Mutations in a minibinder against an SCP domain-containing protein

The target is an SCP domain-containing protein from Bacillota.

Target sequence: MHTDTNDWTNVVTQVKKPQTTKPVVTRPVVTKPVDKPETTAPVAQPEAPKPTTPESNVGQAGDSQVNQFEKEVVRLTNIERSKQGLKPLTLNVELSKVARIKSKDMVDKKYFDHNSPTYGSPFDMMKSFGISYKAAGENIAYGQRTPEEVVKGWMNSPGHRANILNGNFTEIGVGFYNNYWTQMFIGK

Starting binder sequence: MKLLYKYKNKDFSLSLFEPDDDDDDDYYELRIFLKLPKRIDENGRPYKLGSAIAVKVPKSAKIKFKVENNILIVRFDYSDGRTSYLEYPLDN

In silico complex, binder last:
């Protein structure tokens, strides 16, 4: 819950435009009082005893171990969302391809950061690969060896858990490469 | 994208951009990156995590933020009088 103290920092836009001097400062009538602000903190409301999980079997030959790990992360993420009464995220195959490219980039270019030396921010990267969104998020991890370990790690970190439990997301993509994990979210 | 505002400290960065694409002339894009510490698993292995978010925000909205009780709180005041919040706990 939030206090209405004066400790807020304003996000100001810099405006650089030629000013015609038009100082119209009339005391306008106060037209309406506004009701209380709405709080949109994460909703930890009631159970969703839904045992039906999406199919987790990759089924594809070739590199199916990698695809299995990525699909298992999606399944486990949706289990955590179900515990909070949230709708499951739909697997977006194209977003998973982007997430996998990100994980490989971190391995190949030897960095761990949301900003890629090749693709920019995860949001720039999504846009360059044709992914559109009204909201987007990224969780990254390295060092965990299994889907269970990585989802548990994210859920035990409140800042990462906030992305997993964000009700504005509708779709998910996951990429795994050499113990680097990328979890991408979008809402349209 | 044109950077309009940036704030950064040891725990997070927060940036506001004006997007270039024609579909979103009425929106800014707010981006937040959390800086999270290294961690140790049950076997003593170090591991790392990272979290980031972007949100489209109407240009008519006023945006402000603070840190309270180790939570980054972002407030959006919309032109119709509504207010909404985005909250990100900081894992320091």
């Amino acid at each position: 819950m939030h206090t209405d103290t004066n400790d807020w920092t304003n996000v100001v836009t810099q405006v650089k435009k030629p000013q015609t001097t038009k100082p119209v400062v009339t005391r306008p009538v106060v037209t309406k009082p506004v009701d209380k602000p709405e709080t949109t903190a994460p909703v930890a409301q009631p159970e969703a005893p839904k045992p039906t999980t999406p199919e987790s079997n990759v089924g594809q030959a070739g590199d199916s171990q990698v695809n299995q790990f990525e699909k298992e992360v999606v399944r486990l993420t949706n289990i955590e969302r179900s515990k909070q009464g949230l709708k499951p995220l739909t697997l977006n195959v194209e977003l998973s391809k982007v997430a996998r490219i990100k994980s490989k980039d971190m391995v190949d270019k030897k960095y761990f950061d949301h900003n890629s030396p090749t693709y920019g921010s995860p949001f720039d990267m999504m846009k360059s690969f044709g992914i559109s969104y009204k909201a987007a998020g990224e969780n990254i991890a390295y060092g965990q060896r299994t889907p269970e370990e990585v989802v548990k790690g994210w859920m035990n970190s409140p800042g990462h858990r906030a992305n997993i439990l964000n009700g504005n997301f509708t779709e998910i993509g996951v990429g795994f490469y050499n113990n680097y994990w990328t979890q991408m979210f979008i809402g349209k | 994208m044109k950077l309009l505002y940036k704030y950064k400290n040891k725990d997070f960065s927060l940036s506001l951009f004006e997007p270039d694409d024609d579909d979103d002339d009425d929106y800014y894009e707010l981006r937040i990156f959390l800086k999270l510490p290294k961690r140790i698993d049950e076997n003593g292995r170090p591991y790392k995590l990272g979290s980031a978010i972007a949100v489209k925000v109407p240009k008519s909205a006023k945006i402000k933020f603070k840190v309270e009780n180790n939570i980054l709180i972002v407030r959006f005041d919309y032109s119709d009088g509504r207010t909404s919040y985005l909250e990100y706990p900081l894992d320091n």

All structures and binding effects described here are inferred by computation, and none has been observed in an experiment.

The first mutant has glutamine in place of binder Tyr88, which lies against target Gly159, Ala162 and Asn163 and hydrogen-bonds to the last of these. The mutation is predicted to be helpful, and the mutant becomes the parent, the design on which further mutations are made. Gln88 gives up those contacts and hydrogen-bonds to the Gly159 backbone, suggesting that a flexible polar side chain suits this spot better than a bulky ring.

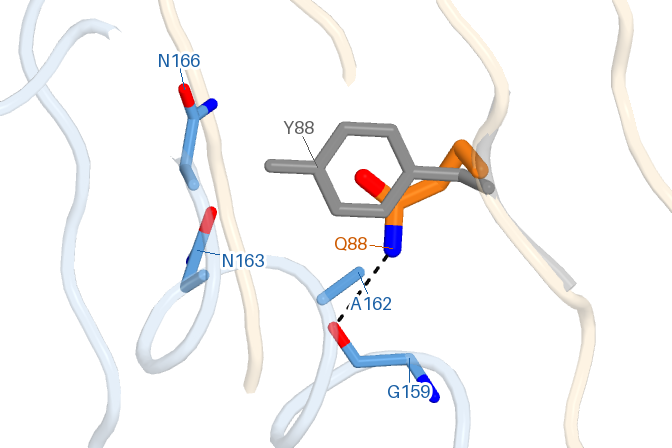
Glutamine in place of Tyr88 near target Gly159, Ala162, Asn163 and Asn166, with the old side chain gray, the new one orange and target residues blue. Only one of the repeated predictions is pictured each time, with dashes for its possible hydrogen bonds; the description keeps to bonds found in a majority of the models.

The next mutant carries proline in place of Lys35, lysine in place of Asn43 and lysine in place of Asp91. Of these loop residues, only Asp91 steadily touches the target, hydrogen-bonding to Ser157 and the Gly159 backbone. The mutant ranks higher and becomes the parent. Lys91 only grazes target Pro158 and Gly159, while binder Leu36 moves from target His160 to Phe112 and Asp113. Pro35 may stiffen the loop in this arrangement, but no single mutation can be credited.

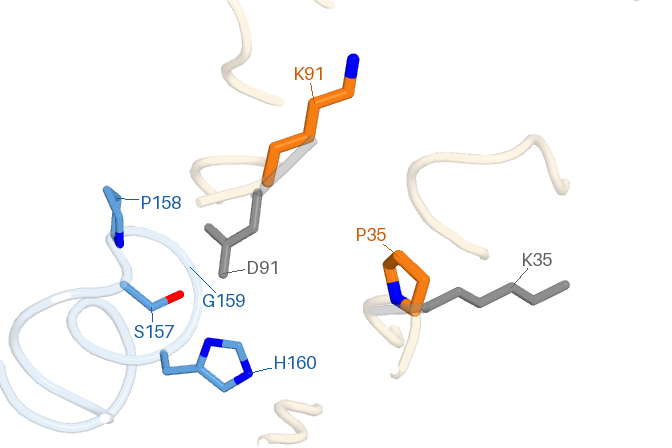
Lysine in place of Asp91 and proline in place of Lys35, with target Ser157, Pro158, Gly159 and His160.

Lysine in place of Leu3, valine in place of Ile63 and isoleucine in place of Arg75 are tested together. Leu3 has no lasting target contact, Ile63 meets target Val11 through packing and backbone hydrogen bonding, and Arg75 rests on target Trp8. The set is predicted to be harmless, and the parent stays. The pose shifts and contacts around Val11 loosen, but Ile75 still meets Trp8, so this contact apparently needs no charge.

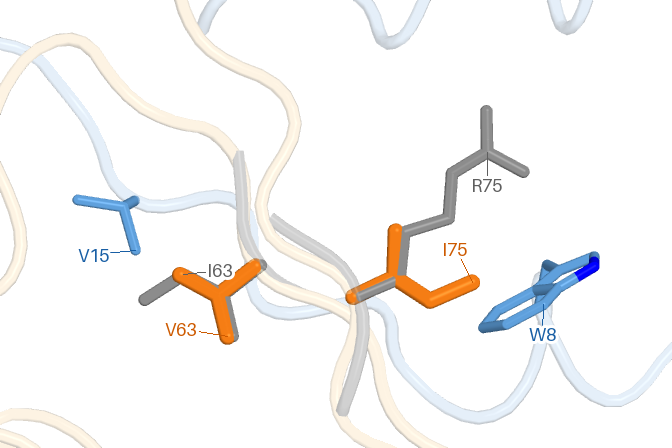
Valine in place of Ile63 and isoleucine in place of Arg75 with target Trp8 and Val15, the old binder laid onto the new pose.

Another mutant has phenylalanine in place of Gly50, aspartate in place of Lys56 and histidine in place of Asn92. Gly50 hydrogen-bonds through its backbone to target Ile140 and His160, Lys56 lies along target Tyr133 and Lys134, and Asn92 touches target Ser157 and Pro158. This mutant ranks far lower and is dropped. Phe50 presses against target Phe112, His114 and Ile140, the pose shifts, and binder Leu34 and Leu36 lose their parental contacts. Crowding at position 50 is plausible, although Asp56 also loses Tyr133 and His92 disengages.

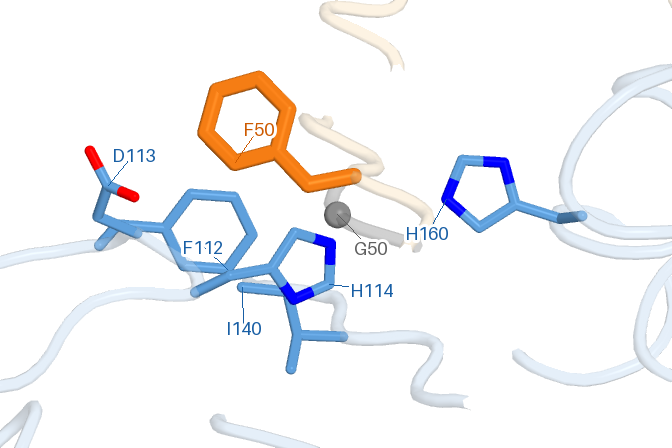
Phenylalanine in place of Gly50, with target Phe112, Asp113, His114, Ile140 and His160.

Next come tyrosine in place of Ile63, aspartate in place of Phe65 and tryptophan in place of Pro89. Ile63 and Phe65 hold target Val11 and Thr9 through side chains and backbone, while Pro89 touches target Pro158 and Ala162. The combination is predicted to be very harmful and is discarded. Trp89 keeps Pro158, but neither Tyr63 nor Asp65 engages the target in the shifted pose. A larger ring and a charge probably disrupt the nonpolar surface that receives the target's N-terminal segment.

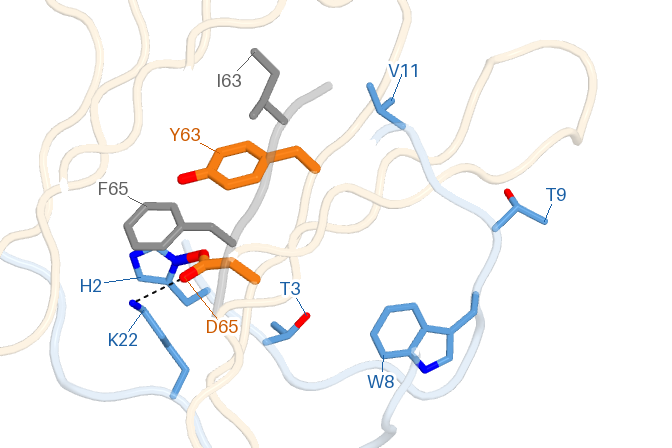
Aspartate in place of Phe65 and tyrosine in place of Ile63, with target His2, Thr3, Trp8, Thr9, Val11 and Lys22.

The following mutant combines glycine in place of Asn9, tyrosine in place of Leu49 and leucine in place of Arg75. Asn9 has no regular target partner, Leu49 touches target His160, and Arg75 touches target Trp8. It ranks lower, so the parent is kept. Leu75 retains Trp8. Tyr49 adds target Ala141, Gly153 and Trp154 and hydrogen-bonds to Gln144, which binder Tyr47 no longer reaches. The ring may displace its neighbor, or Gly9 may weaken its strand; the added contacts bring no net gain.

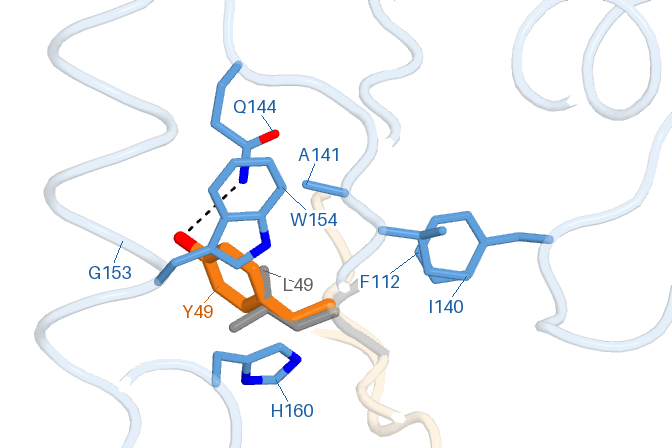
Tyrosine in place of Leu49, with target Phe112, Ile140, Ala141, Gln144, Gly153, Trp154 and His160.

Glycine in place of Ala54 is tested alone. The alanine touches target Phe123 and pairs its backbone with target Ala136. The mutation is predicted to be harmless but is not adopted. Gly54 loses Phe123 and preserves the pairing, which suggests that the methyl group contributes little.

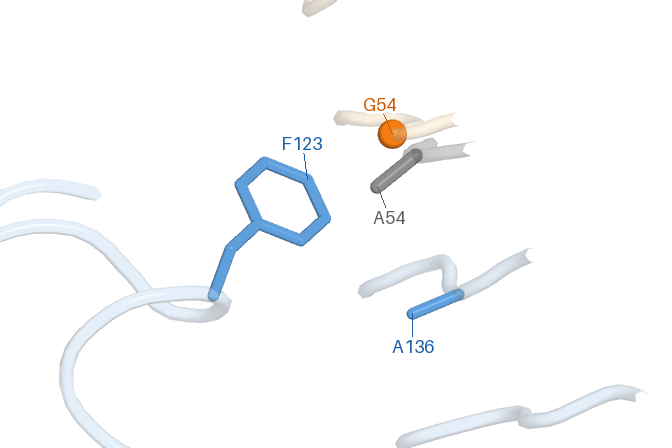
Glycine in place of Ala54, with target Phe123 and Ala136.

A further mutant has aspartate in place of Gly50, methionine in place of Phe65 and leucine in place of Lys66. Gly50 bonds to target Ile140 and His160, Phe65 covers target Thr9 and Val11, and Lys66 touches target Trp8 and forms a salt bridge with Asp7. The mutant ranks far below the parent and is rejected. Met65 keeps its partners, whereas Leu66 forfeits the salt bridge. Asp50 occupies the same site as Phe50, and binder Leu34 and Leu36 again lose their contacts, pointing to a shortage of room at position 50.

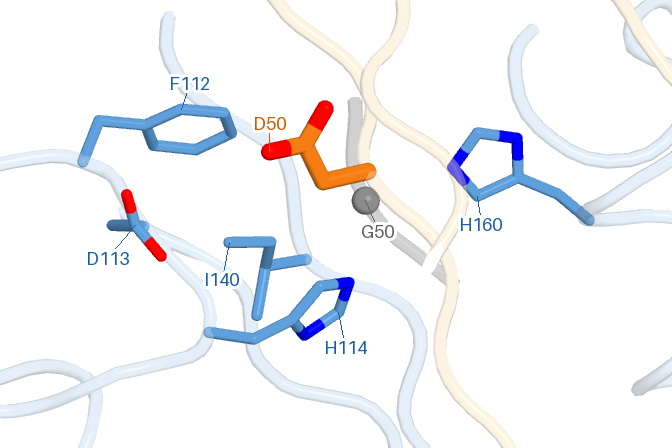
Aspartate in place of Gly50, with target Phe112, Asp113, His114, Ile140 and His160.

Alanine in place of Pro37 and glutamine in place of Asn92 are then combined with glycine in place of Ala54. Pro37 makes no stable target contact, Asn92 meets target Ser157 and Pro158, and Ala54 meets target Phe123 and Ala136. The combination is predicted to be helpful and gives the new parent. Ala37 brushes target His160, and Gln92 keeps the backbone bond to Ser157. Elsewhere, binder Glu42 forms a salt bridge with target Lys152, Tyr47 reaches target Gly153, and Lys91 bonds backbone to backbone with target Gly159. Since Gly54 alone is neutral, the gain probably involves one or both of the other mutations.

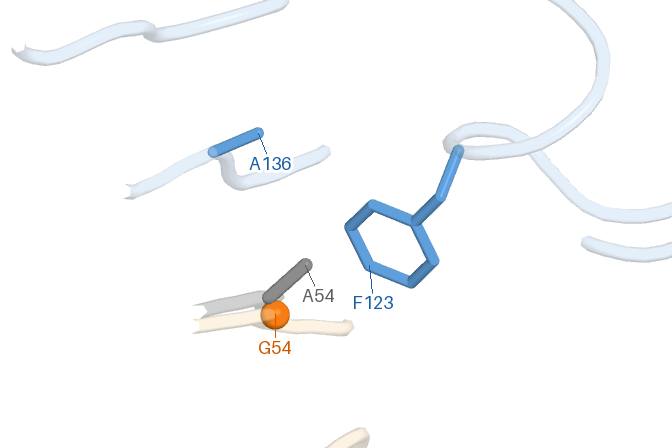
Glycine in place of Ala54 in the combined mutant, with target Phe123 and Ala136.

Adjacent strand positions receive leucine in place of Lys48, lysine in place of Leu49 and glutamate in place of Gly50. Lys48 touches target Phe112 and pairs with Tyr142, Leu49 lies against target Trp154 and His160, and Gly50 pairs with target Ile140. The change is predicted to be very harmful and is not kept. Both backbone pairings vanish, Lys49 turns toward target Phe112 and Asp113, and Glu50 sits near the like charge of Asp113. The strand appears to slip out of register, which a new salt bridge from Lys49 to Asp113 does not offset.

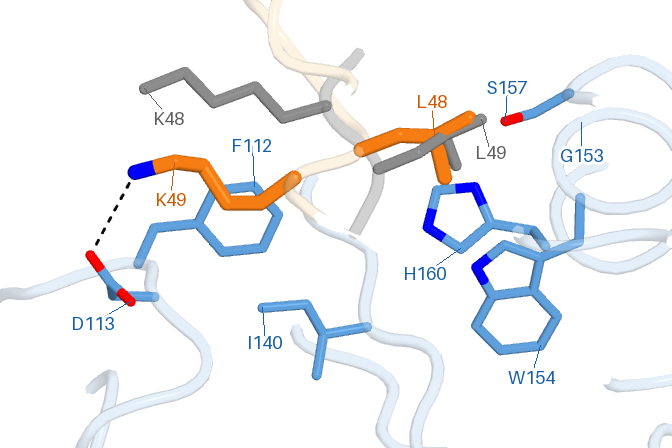
Lysine in place of Leu49 and leucine in place of Lys48, with target Phe112, Asp113, Ile140, Gly153, Trp154, Ser157 and His160.

Methionine in place of Leu49 alters only the side chain facing target Trp154 and His160. The mutant ranks level with the parent, which is retained. Met49 keeps both partners and adds target Gly153, while binder Tyr47 loses it. Either aliphatic side chain seems to fill this site adequately.

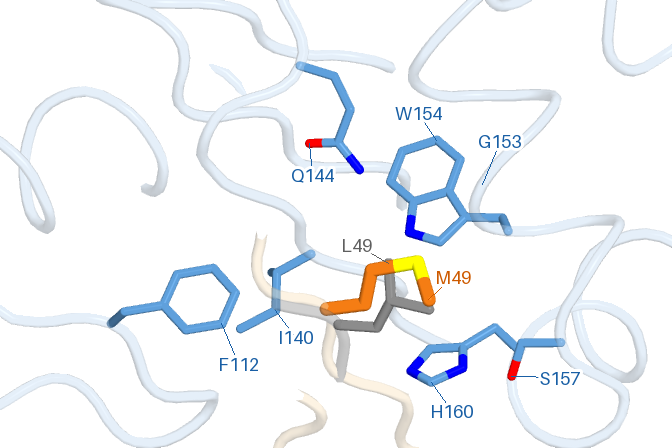
Methionine in place of Leu49, with target Phe112, Ile140, Gln144, Gly153, Trp154, Ser157 and His160.

Glutamate in place of Arg45 reverses a binder charge that sits close to target Arg145. The mutation is predicted to be harmless, with no gain, and the parent stands. Glu45 forms no lasting salt bridge, so the apparent repulsion between the arginines probably costs little.

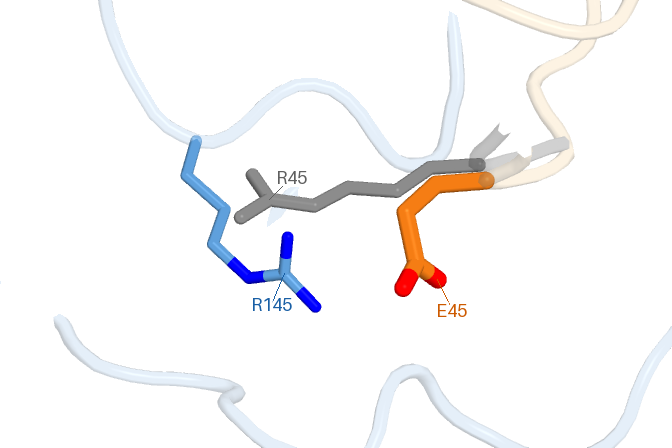
Glutamate in place of Arg45 with target Arg145, the old binder laid onto the new pose.

The next mutant has histidine in place of Tyr7, alanine in place of Asp25 and asparagine in place of Lys91. Only Lys91 engages the target, at Pro158 and the Gly159 backbone. The ranking is essentially unchanged, and so is the parent. Asn91 reproduces both interactions, suggesting that they do not depend on a positive charge.

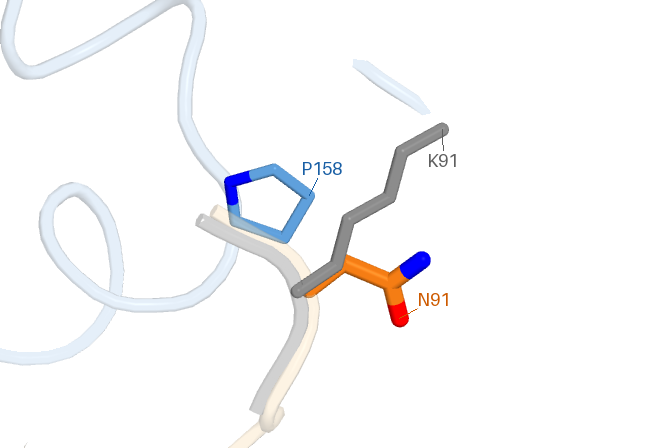
Asparagine in place of Lys91, with target Pro158.

Leucine in place of Tyr27, isoleucine in place of Leu30 and lysine in place of Glu68 follow. Tyr27 grazes target Lys134, and the others have no persistent target contact. These mutations are predicted to be harmless but are not carried forward. None of the new side chains settles on the target, which likely explains the tolerance.

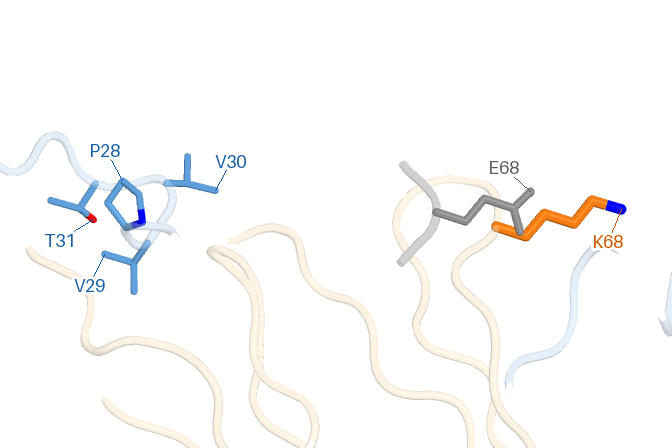
Lysine in place of Glu68, with target Pro28, Val29, Val30 and Thr31.

Another combination puts alanine in place of Lys48, arginine in place of Ala52 and aspartate in place of Glu68. Lys48 meets target Phe112 and Tyr142, Ala52 nestles against target His114 and Phe123 while pairing with Glu138, and Glu68 is free of the target. The mutant ranks much lower and is set aside. Ala48 keeps its backbone pairing, and Asp68 approaches the like charge of target Asp4. The pose shifts, with Arg52 hydrogen-bonding to target Asn115 and covering His114, Pro122 and Phe123, all of which binder Phe33 loses. The likeliest cause is that arginine evicts this ring from its patch.

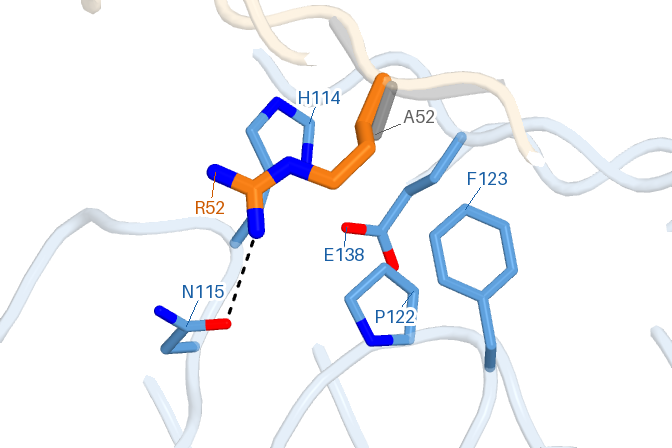
Arginine in place of Ala52, with target His114, Asn115, Pro122, Phe123 and Glu138.

Valine in place of Tyr7, aspartate in place of Leu36 and serine in place of Glu87 make up the next mutant. Leu36 rests against target Phe112 and Asp113, while the others lack steady target partners. The set is predicted to be strongly harmful, and the parent remains. Asp36 keeps only Phe112, and binder Ser51 and Lys91 lose hydrogen bonds to target Asn139 and Gly159, respectively. A carboxylate probably suits this aromatic and acidic spot poorly, though the other mutations may contribute.

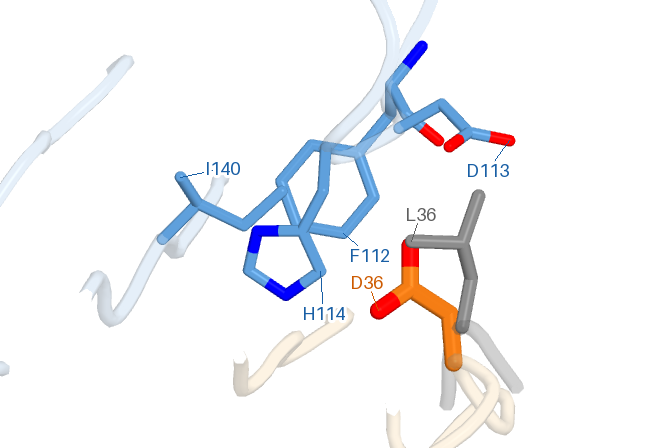
Aspartate in place of Leu36, with target Phe112, Asp113, His114 and Ile140.

Phenylalanine in place of Tyr27, alanine in place of Glu42 and lysine in place of Glu87 are tested together. Tyr27 skims target Lys134, Glu42 forms the salt bridge with target Lys152, and Glu87 has no regular partner. The mutant ranks about the same as the parent and does not replace it. None of the new residues holds the target, so the lost salt bridge appears dispensable.

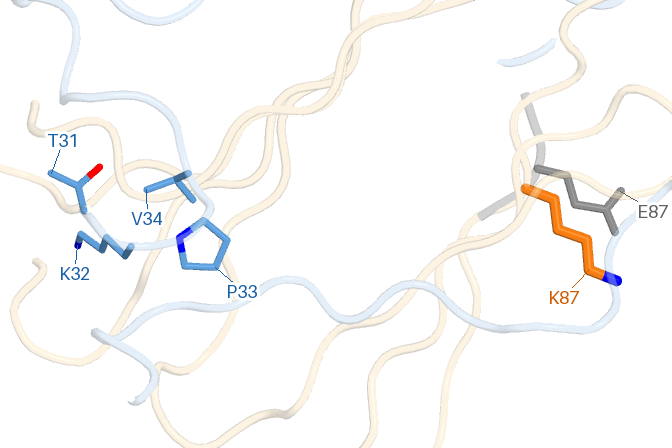
Lysine in place of Glu87, with target Thr31, Lys32, Pro33 and Val34.

Alanine in place of Gly54 restores the starting residue where the binder backbone pairs with target Ala136. The reversal is predicted to be harmless, and the parent keeps its glycine. Ala54 regains target Phe123 without benefit, again suggesting that the methyl group matters little.

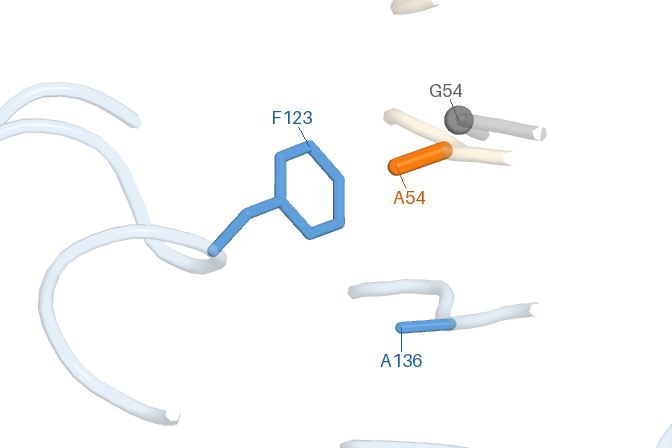
Alanine in place of Gly54, with target Phe123 and Ala136.

The best design overall is this last parent, which carries Pro35, Ala37, Lys43, Gly54, Gln88, Lys91 and Gln92. It ranks far higher than the starting binder, and its interface is predicted with confidence.

Final binder sequence: MKLLYKYKNKDFSLSLFEPDDDDDDDYYELRIFLPLAKRIDEKGRPYKLGSAIGVKVPKSAKIKFKVENNILIVRFDYSDGRTSYLEQPLKQ

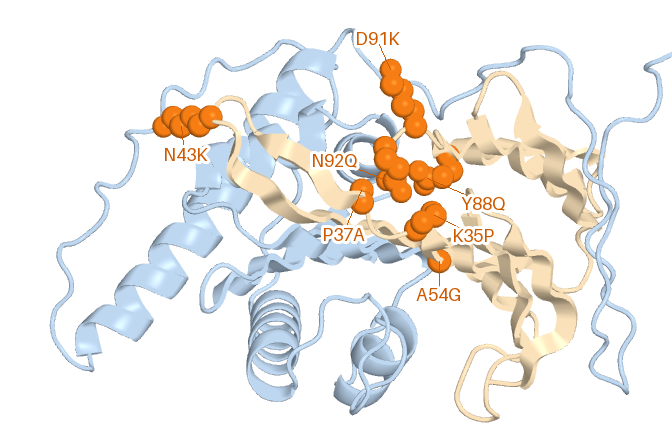
The whole final complex, with the target pale blue, the binder pale orange and side chains that differ from the start as orange spheres.

For this target, the predictions favor a binder strand, residues 48 to 56, that pairs its backbone with the target between Tyr142 and Lys134. Along it they favor leucine or methionine at 49 against target Trp154 and His160, glycine at 50, alanine at 52, and either small residue at 54. Binder Ser51 hydrogen-bonds to target Asn139 and Asn163, and Phe33 covers target His114, Pro122 and Phe123, although neither is varied here.

Around this core, the predictions favor leucine at binder position 36 beside target Phe112, glutamine over tyrosine at 88 near target Gly159, and nonpolar residues such as Ile63 and Phe65 against target Thr9 and Val11. Charges at binder positions 42, 45, 75 and 91 appear to matter little. The main things to avoid, inferred from combined mutations, are a bulky or acidic side chain at 50, a long one at 52, and a carboxylate at 36 or 65. Extra contacts seem to offer nothing when they displace a well-seated neighbor or disturb the strand pairing.